The target is a bacterial methyltransferase, possibly a single domain of it: MGSDSLYQAIWAVVATVPPGWVTTYGEVARRLERCGSRQVGYALSALEAGSDIPWHRVVNRLGEISPRSQGDDHHQRERLEEEGVLFDGRGRIDLERYRWELGWESGRGERR

The starting nanobody, numbered sequentially along its chain: EVQLVESGGGLVQAGGSLRLSCVASGIGANLNVAAWYRQPPGNERDWVATIVGSWILYADSVKGRFTVSRDNAKNTLYLQMNSLEPEDTATYYCWDQRHRIWGQGTLVTVSS

The two are predicted to dock like this:
Amino acid sequence: MGSDSLYQAIWAVVATVPPGWVTTYGEVARRLERCGSRQVGYALSALEAGSDIPWHRVVNRLGEISPRSQGDDHHQRERLEEEGVLFDGRGRIDLERYRWELGWESGRGERR
Amino acid sequence: EVQLVESGGGLVQAGGSLRLSCVASGIGANLNVAAWYRQPPGNERDWVATIVGSWILYADSVKGRFTVSRDNAKNTLYLQMNSLEPEDTATYYCWDQRHRIWGQGTLVTVSS
Repeated sequence: MGSDSLYQAIWAVVATVPPGWVTTYGEVARRLERCGSRQVGYALSALEAGSDIPWHRVVNRLGEISPRSQGDDHHQRERLEEEGVLFDGRGRIDLERYRWELGWESGRGERR
Repeated sequence: EVQLVESGGGLVQAGGSLRLSCVASGIGANLNVAAWYRQPPGNERDWVATIVGSWILYADSVKGRFTVSRDNAKNTLYLQMNSLEPEDTATYYCWDQRHRIWGQGTLVTVSS
């Protein structure tokens, strides 16, 4: 019942999101049915620098990436753009186009 | 540079089994966060399974029939496919999250 087990479950779900797609904190939480979106955020914040978990593919319900804390590089945005994800003029991602369904069944076309 | 090479595909009758391999080679190669995807003929690439360290997640459509394993000494990821069905026909791809690379794919054809 430890936080480690929950965090690992969160990380594993996030790892299923393929390049070029995003999910939201709420979708990850709903997939697990045992945590809220804030706990997903905590788990992603607990990742070490250089982690292989694709935390960059998790955005909020408005399609926004996490705020940069120090004017660092646009690493999250940069990673997503390298994978073909487009941002609008407000820095938001069109979730109708890019949201991966965590139903675990298939890719992008299933969201119709 | 890291390269992924899938093998083990072929023609099999429905109900049969196949074992796919994905060998990672090159300096820095590992498959700590890796996945199997498949692309049915004429369709988009679908997620099959993901391994994160010791954690493994499966798409619902393959759960119970497919098993992922990893041999760290050989830098090889395996996909054991049992109870194959015609809808499993696809080119199967290995994905390495760390290096953001795909293998060339191996074709699996399941005849009825």

All structures and effects on binding described here were inferred by computation, and none was observed experimentally.

The first candidate carried Leu57Ile in the binder's CDR2, where the leucine had packed against the target's Ala12, Val13 and Trp104. Predicted binding was reduced. The mutant could not be placed reliably on the target, so no contacts explain why so conservative a change fared worse. The starting design remained the template, the best design so far and the base for further mutations.

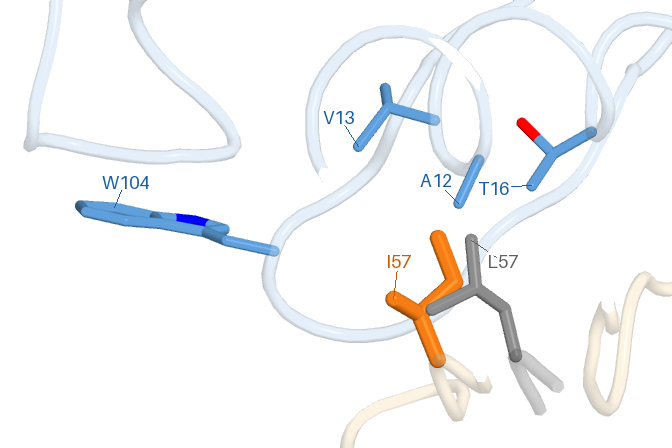
Leu57Ile beside target Ala12, Val13, Thr16 and Trp104, with the old side chain in gray, the new one in orange and target residues in blue. In every panel, a dashed line is a polar contact in that particular model; the discussion ignores those that don't recur across predictions.

Leu57Asp was paired with Tyr58Gln, changing the same leucine and a CDR2 neighbor that only grazed the target's Trp104. The pair reduced predicted binding and left the pose uncertain. A carboxylate would be costly to bury against alanine and valine, although the effect of the second mutation cannot be separated out.

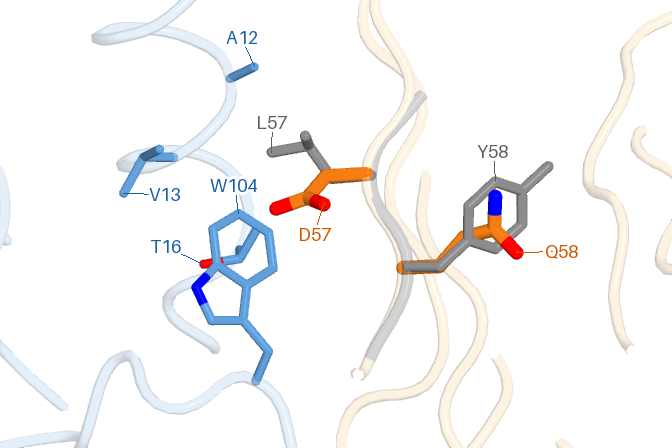
Leu57Asp and Tyr58Gln laid onto the earlier pose, with target Ala12, Val13, Thr16 and Trp104.

In CDR3, Arg98Thr and Arg100Ile replaced two arginines that formed salt bridges with the target's Asp52 and Glu82, respectively. Predicted binding was reduced, and no dependable pose emerged. Giving up both charge pairs at once may have been too costly, but neither arginine was shown to be essential by itself.

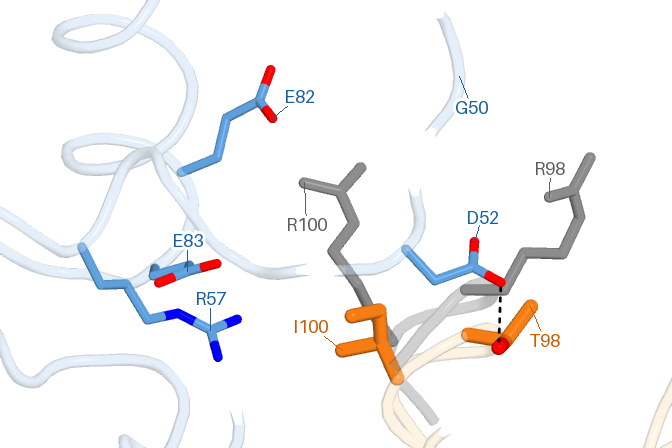
Arg98Thr and Arg100Ile with target Asp52, Arg57, Glu82 and Glu83.

Trp55Tyr exchanged one aromatic residue for another in CDR2. The tryptophan had hydrogen-bonded to the target's Gln8 and packed against Gln8 and Ala9. Predicted binding was improved, and this candidate became the template. The tyrosine lacked the hydrogen bond but extended the packing to Ala12, suggesting that its smaller ring sat better along this helix. Elsewhere, binder Asp60 gained a salt bridge to target Arg31, while binder Arg100 lost its bridge to target Glu82.

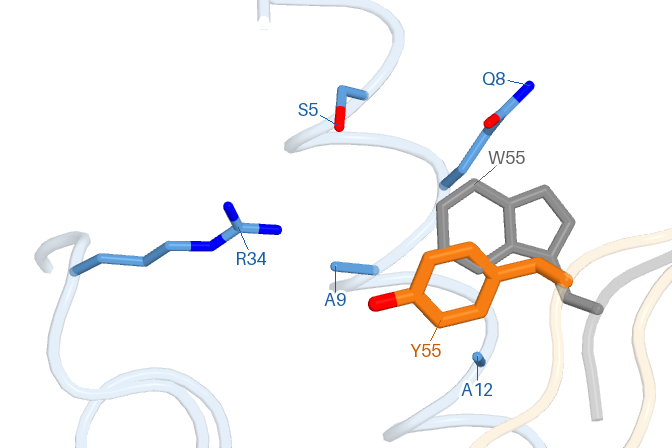
Trp55Tyr with target Gln8, Ala9 and Ala12.

Tyr55Arg then put a flexible, charged side chain in place of the ring lying on the target's Gln8, Ala9 and Ala12. This reduced predicted binding, with no trustworthy pose to inspect. Arginine probably made a poor substitute for a flat ring over the small methyl groups of two alanines.

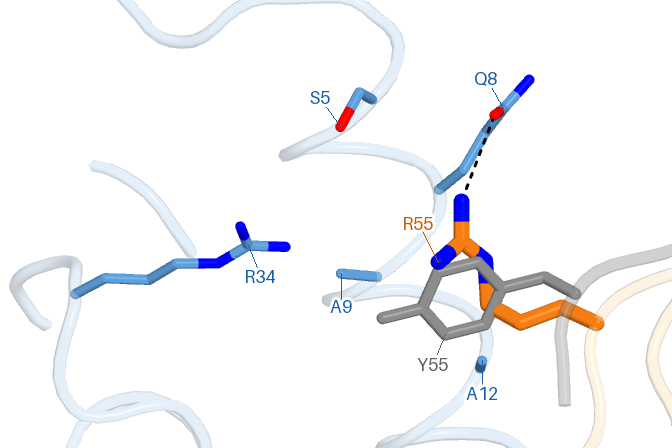
Tyr55Arg with target Gln8, Ala9, Ala12 and Arg34.

Val52Ser altered a CDR2 residue that packed between the target's Ala12 and Ile53. Predicted binding was reduced for this candidate, and its placement was uncertain. Serine is smaller and more polar than valine, and it likely left these two nonpolar side chains poorly covered.

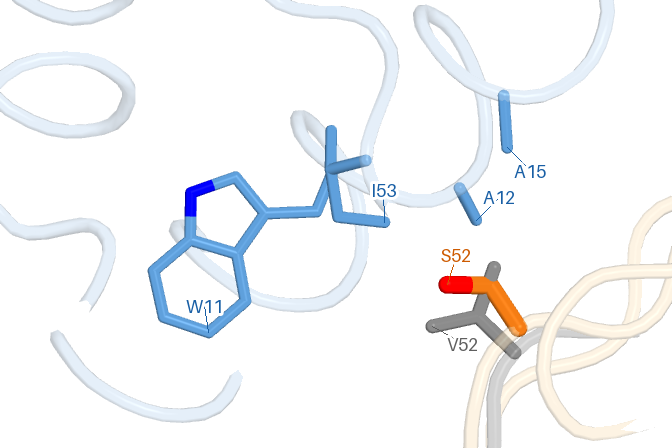
Val52Ser with target Trp11, Ala12, Ala15 and Ile53.

Arg98Ser removed the CDR3 arginine that both packed against the target's Asp52 and paired with its charge. Predicted binding was essentially unchanged, so the template was kept. The serine hydrogen-bonded to Asp52, while the bridge from binder Asp60 to target Arg31 disappeared. A short polar contact could apparently stand in for the salt bridge on this target loop.

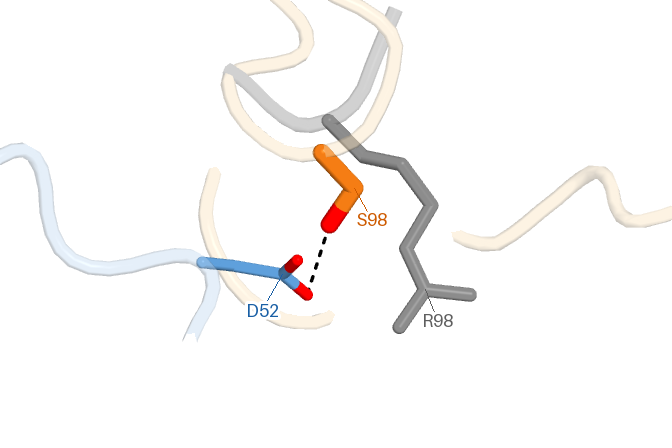
Arg98Ser with target Asp52.

The next candidate combined Gln97Gly and Arg98Asp in CDR3. The glutamine had rested on the target's Pro54 and hydrogen-bonded to its Arg57, and the arginine had paired with its Asp52. Predicted binding was sharply reduced, and the complex could not be modelled with confidence. Glycine offered no side chain for the first two contacts, and aspartate would bring a like charge toward Asp52. Either could have contributed.

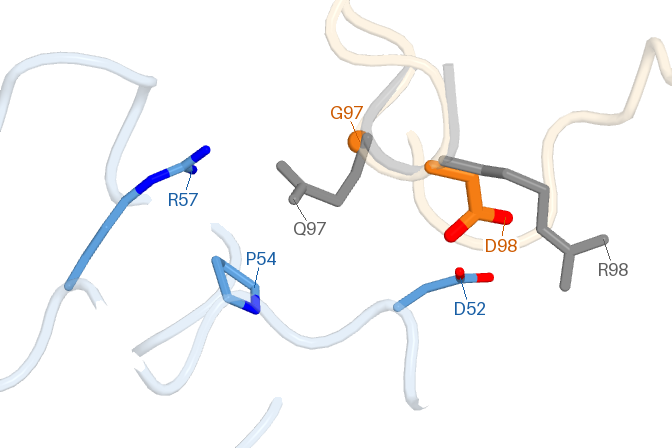
Gln97Gly and Arg98Asp laid onto the earlier pose, with target Asp52, Pro54 and Arg57.

Tyr58Asn came together with Arg98Tyr. In the template, the CDR2 tyrosine only brushed the target's Arg31, while the arginine held the salt bridge to its Asp52. The result was reduced predicted binding and an unresolved pose. Since serine had been tolerated at binder position 98, lost charge alone was an unlikely explanation. The bulk of the new ring or the change at position 58 may have mattered.

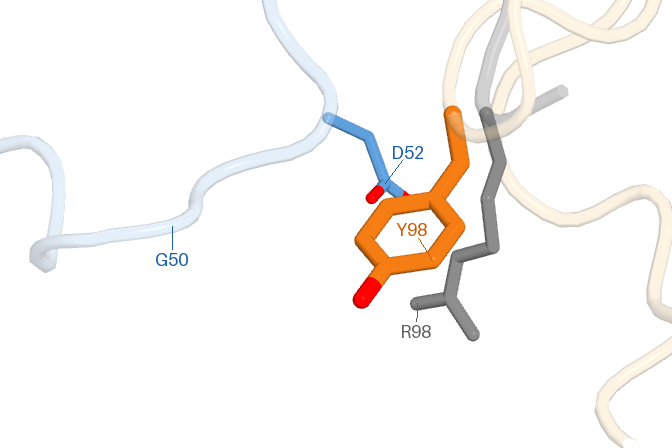
Arg98Tyr with target Gly50 and Asp52.

Leu57Tyr introduced an aromatic ring where the template's leucine met the target's Ala12 and Val13. Predicted binding was greatly reduced. No reliable pose was found, but a plausible reading is that the space against this helix could take an aliphatic side chain and was too tight for a long, rigid one.

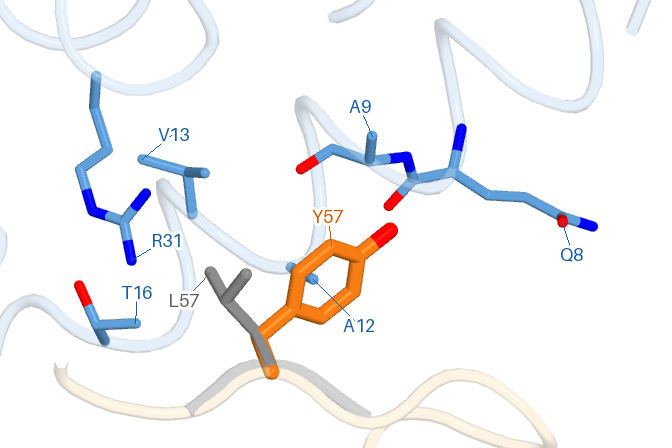
Leu57Tyr laid onto the earlier pose, with target Ala9, Ala12, Val13, Thr16 and Arg31.

Tyr55Arg was tried with Gln97Leu, replacing both the ring on the target's Gln8, Ala9 and Ala12 and the amide that contacted its Pro54 and Arg57. Together they reduced predicted binding by a wide margin and gave no credible pose. The drop exceeded that of Tyr55Arg alone, suggesting an added cost from leucine, which cannot accept a hydrogen bond from the target's Arg57.

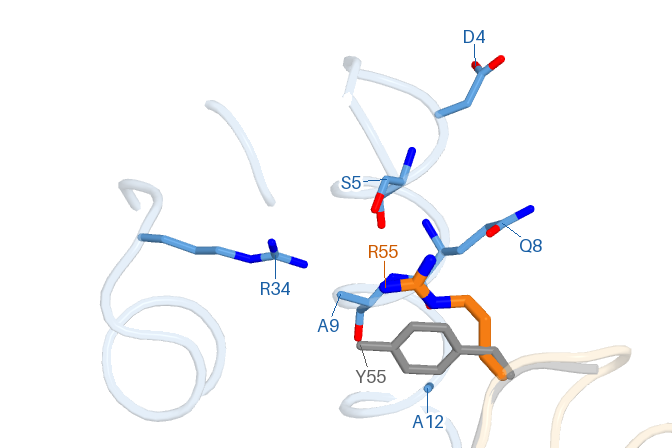
Tyr55Arg laid onto the earlier pose, with target Gln8, Ala9, Ala12 and Arg34.

Thr50Leu enlarged a CDR2 residue that sat against the target's Ala15. Predicted binding was strongly reduced, and the binder's position became uncertain. The helix may have approached too closely here to admit a longer side chain, though the loss of threonine's hydroxyl could also have played a part.

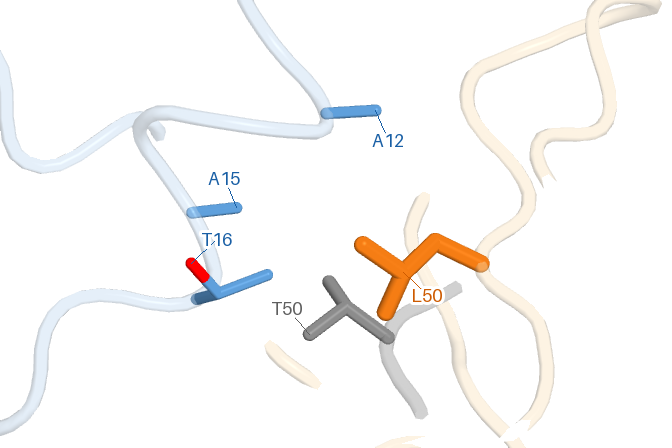
Thr50Leu with target Ala12, Ala15 and Thr16.

Tyr55Phe removed only the hydroxyl from the ring that covered the target's Gln8, Ala9 and Ala12. Predicted binding was reduced, with no well-defined pose. Aromatic character alone therefore seemed insufficient. The tyrosine had shown no hydrogen bond to the target, so the contacts did not explain the value of its hydroxyl.

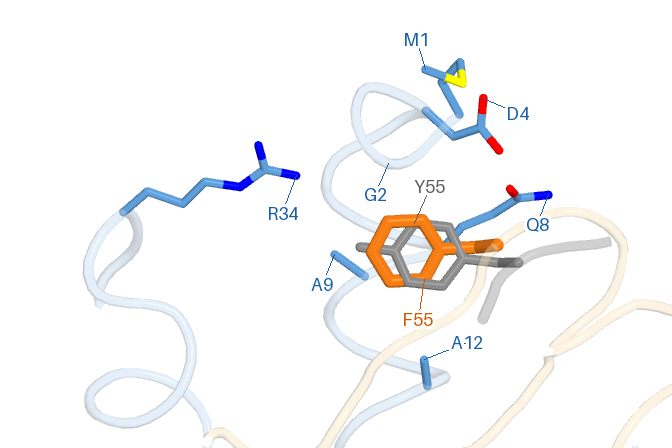
Tyr55Phe with target Gln8, Ala9, Ala12 and Arg34.

Val52Tyr placed a much larger residue at the binder's contact with target Ala12 and Ile53. This left predicted binding about unchanged, and the template stayed as it was. The tyrosine kept both contacts, reached the target's Trp11 and hydrogen-bonded to its Gln8. Binder Thr50 gained packing on target Thr16, and binder Arg100 no longer sat near the like-charged target Arg57, but the bridge from binder Asp60 to target Arg31 was lost. The site seemed to have room for a ring without rewarding it.

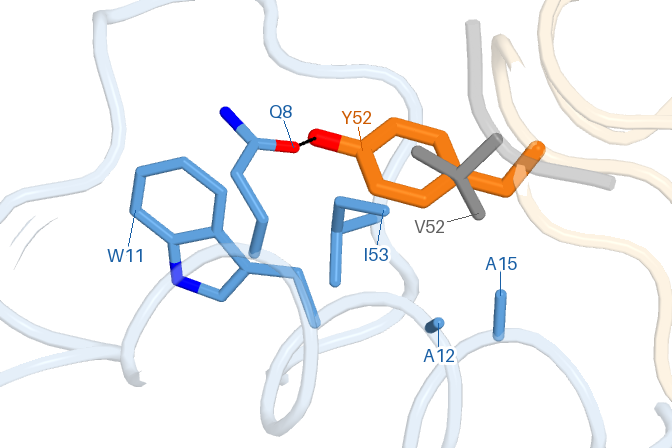
Val52Tyr with target Gln8, Trp11, Ala12 and Ile53.

Another candidate joined Leu57Ile to Gln97Glu. The leucine had packed on the target's Ala12 and Val13, and the glutamine had touched its Pro54 and hydrogen-bonded to its Arg57. Predicted binding was greatly improved, and both mutations entered the template. The isoleucine added target Thr16 to its contacts, while the glutamate stayed on Pro54 and formed a salt bridge with Arg57. Binder Arg100 exchanged its proximity to target Arg57 for a renewed bridge to Glu82, and binder Trp102 gained packing on target Pro19, although binder Asp60 lost its bridge to target Arg31.

Better charge pairing around CDR3 is an attractive explanation, especially as Leu57Ile alone had reduced predicted binding. That earlier candidate still had Trp55, however, and Gln97Glu was never tried alone, so the gain belongs to the pair.

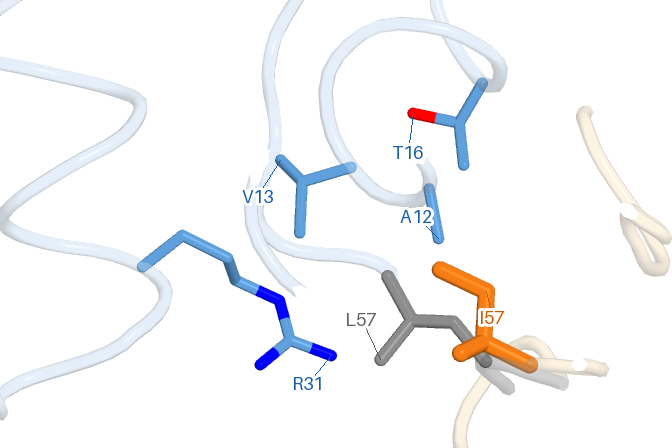
Leu57Ile with target Ala12, Val13, Thr16 and Arg31.

Trp95His and Arg100Gly changed two CDR3 residues, one packed on the target's Pro19 and the other paired with its Glu82. Predicted binding was severely reduced. The binder shifted, leaving both new residues in only marginal contact with target Arg34, and the histidine also with Ser5. Binder Val33 lost target Asp52, and the framework residue Tyr37 lost both its packing on target Pro18 and its hydrogen bond to the Thr16 backbone. The two original side chains may have jointly held the binder's orientation, but their shares are unknown.

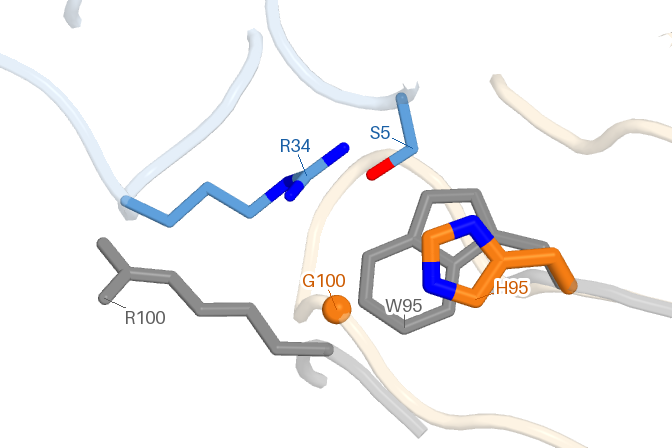
Trp95His and Arg100Gly with target Ser5 and Arg34, the old binder laid onto the new pose.

Tyr55Gly took away the whole side chain lying along the target's Gln8, Ala9 and Ala12. A large reduction in predicted binding followed. The glycine made no lasting contact, and binder Val52 and Ile57 lost their packing on target Ile53 and Val13, respectively. Besides covering the helix, the tyrosine probably helped seat the rest of CDR2.

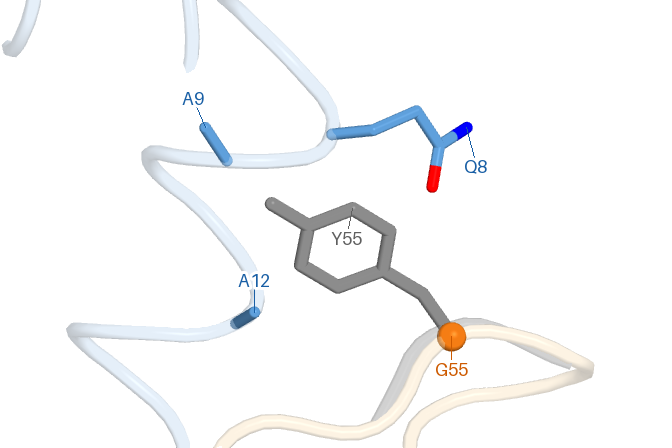
Tyr55Gly with target Gln8, Ala9 and Ala12.

Ala29Pro in CDR1 and Ser54Asp in CDR2 changed two residues that had no persistent contact with the target. Predicted binding was improved, and the candidate became the template. Neither new residue made a steady contact either, so the interface did not explain the gain. Proline might have stiffened its loop, and aspartate might have altered longer-range electrostatics, but neither mutation was tried separately.

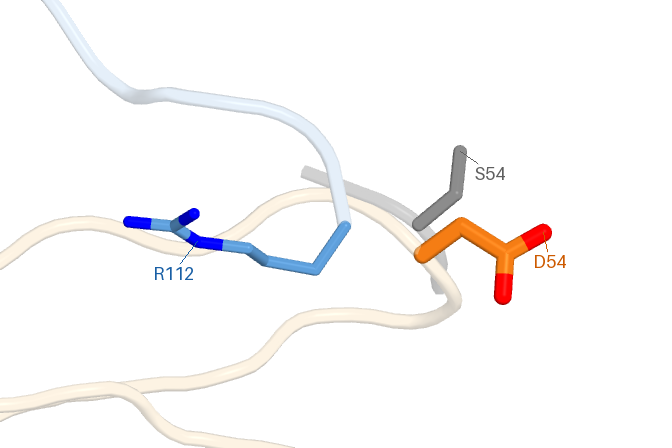
Ser54Asp with target Arg112.

That candidate was the best overall, carrying Ala29Pro, Ser54Asp, Trp55Tyr, Leu57Ile and Gln97Glu. Its predicted binding was greatly improved over the start, and its interface was modelled with confidence.

The final sequence: EVQLVESGGGLVQAGGSLRLSCVASGIGPNLNVAAWYRQPPGNERDWVATIVGDYIIYADSVKGRFTVSRDNAKNTLYLQMNSLEPEDTATYYCWDERHRIWGQGTLVTVSS

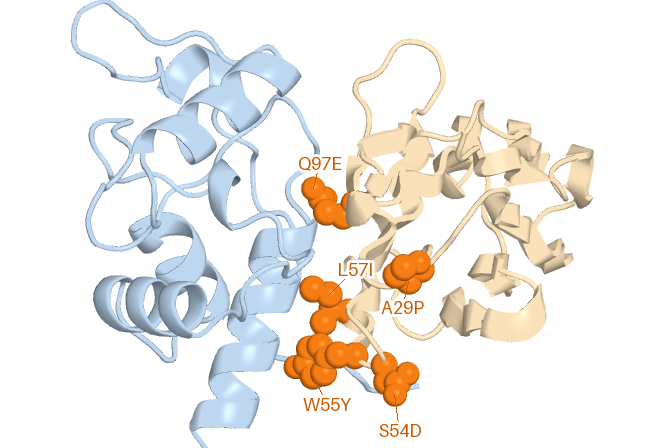
The whole final complex, with the target in pale blue, the binder in pale orange and the side chains that differ from the start as orange spheres.

The predictions favored a binder whose CDR2 closely covered the target helix from Gln8 to Thr16. Tyrosine was preferred at binder position 55 over tryptophan, phenylalanine, arginine and glycine. Position 57 suited an aliphatic residue, with isoleucine succeeding in the company of Tyr55 and Glu97. Position 52 needed nonpolar surface against target Ala12 and Ile53, which either valine or tyrosine supplied, and position 50 did better with threonine than with leucine.

On the CDR3 side, the predictions favored complementary charges: binder Glu97 against target Arg57, Arg100 against target Glu82, and arginine or serine at position 98 against target Asp52. Binder Trp95, Tyr37 and Trp102 covered the target's Pro18 and Pro19, though none was tested alone. Pro29 and Asp54 were worth keeping as a pair. Like charges remained close between binder Glu97 and target Glu83, and between binder Arg100 and target Arg79.

The changes to avoid, on these predictions, were bulk at binder positions 50 and 57, small side chains at 52 and 55, and charged residues against the helix's nonpolar face. Combinations that removed the hydrogen-bond acceptor at 97, or stripped Arg100 together with Trp95 or Arg98, were also disfavored.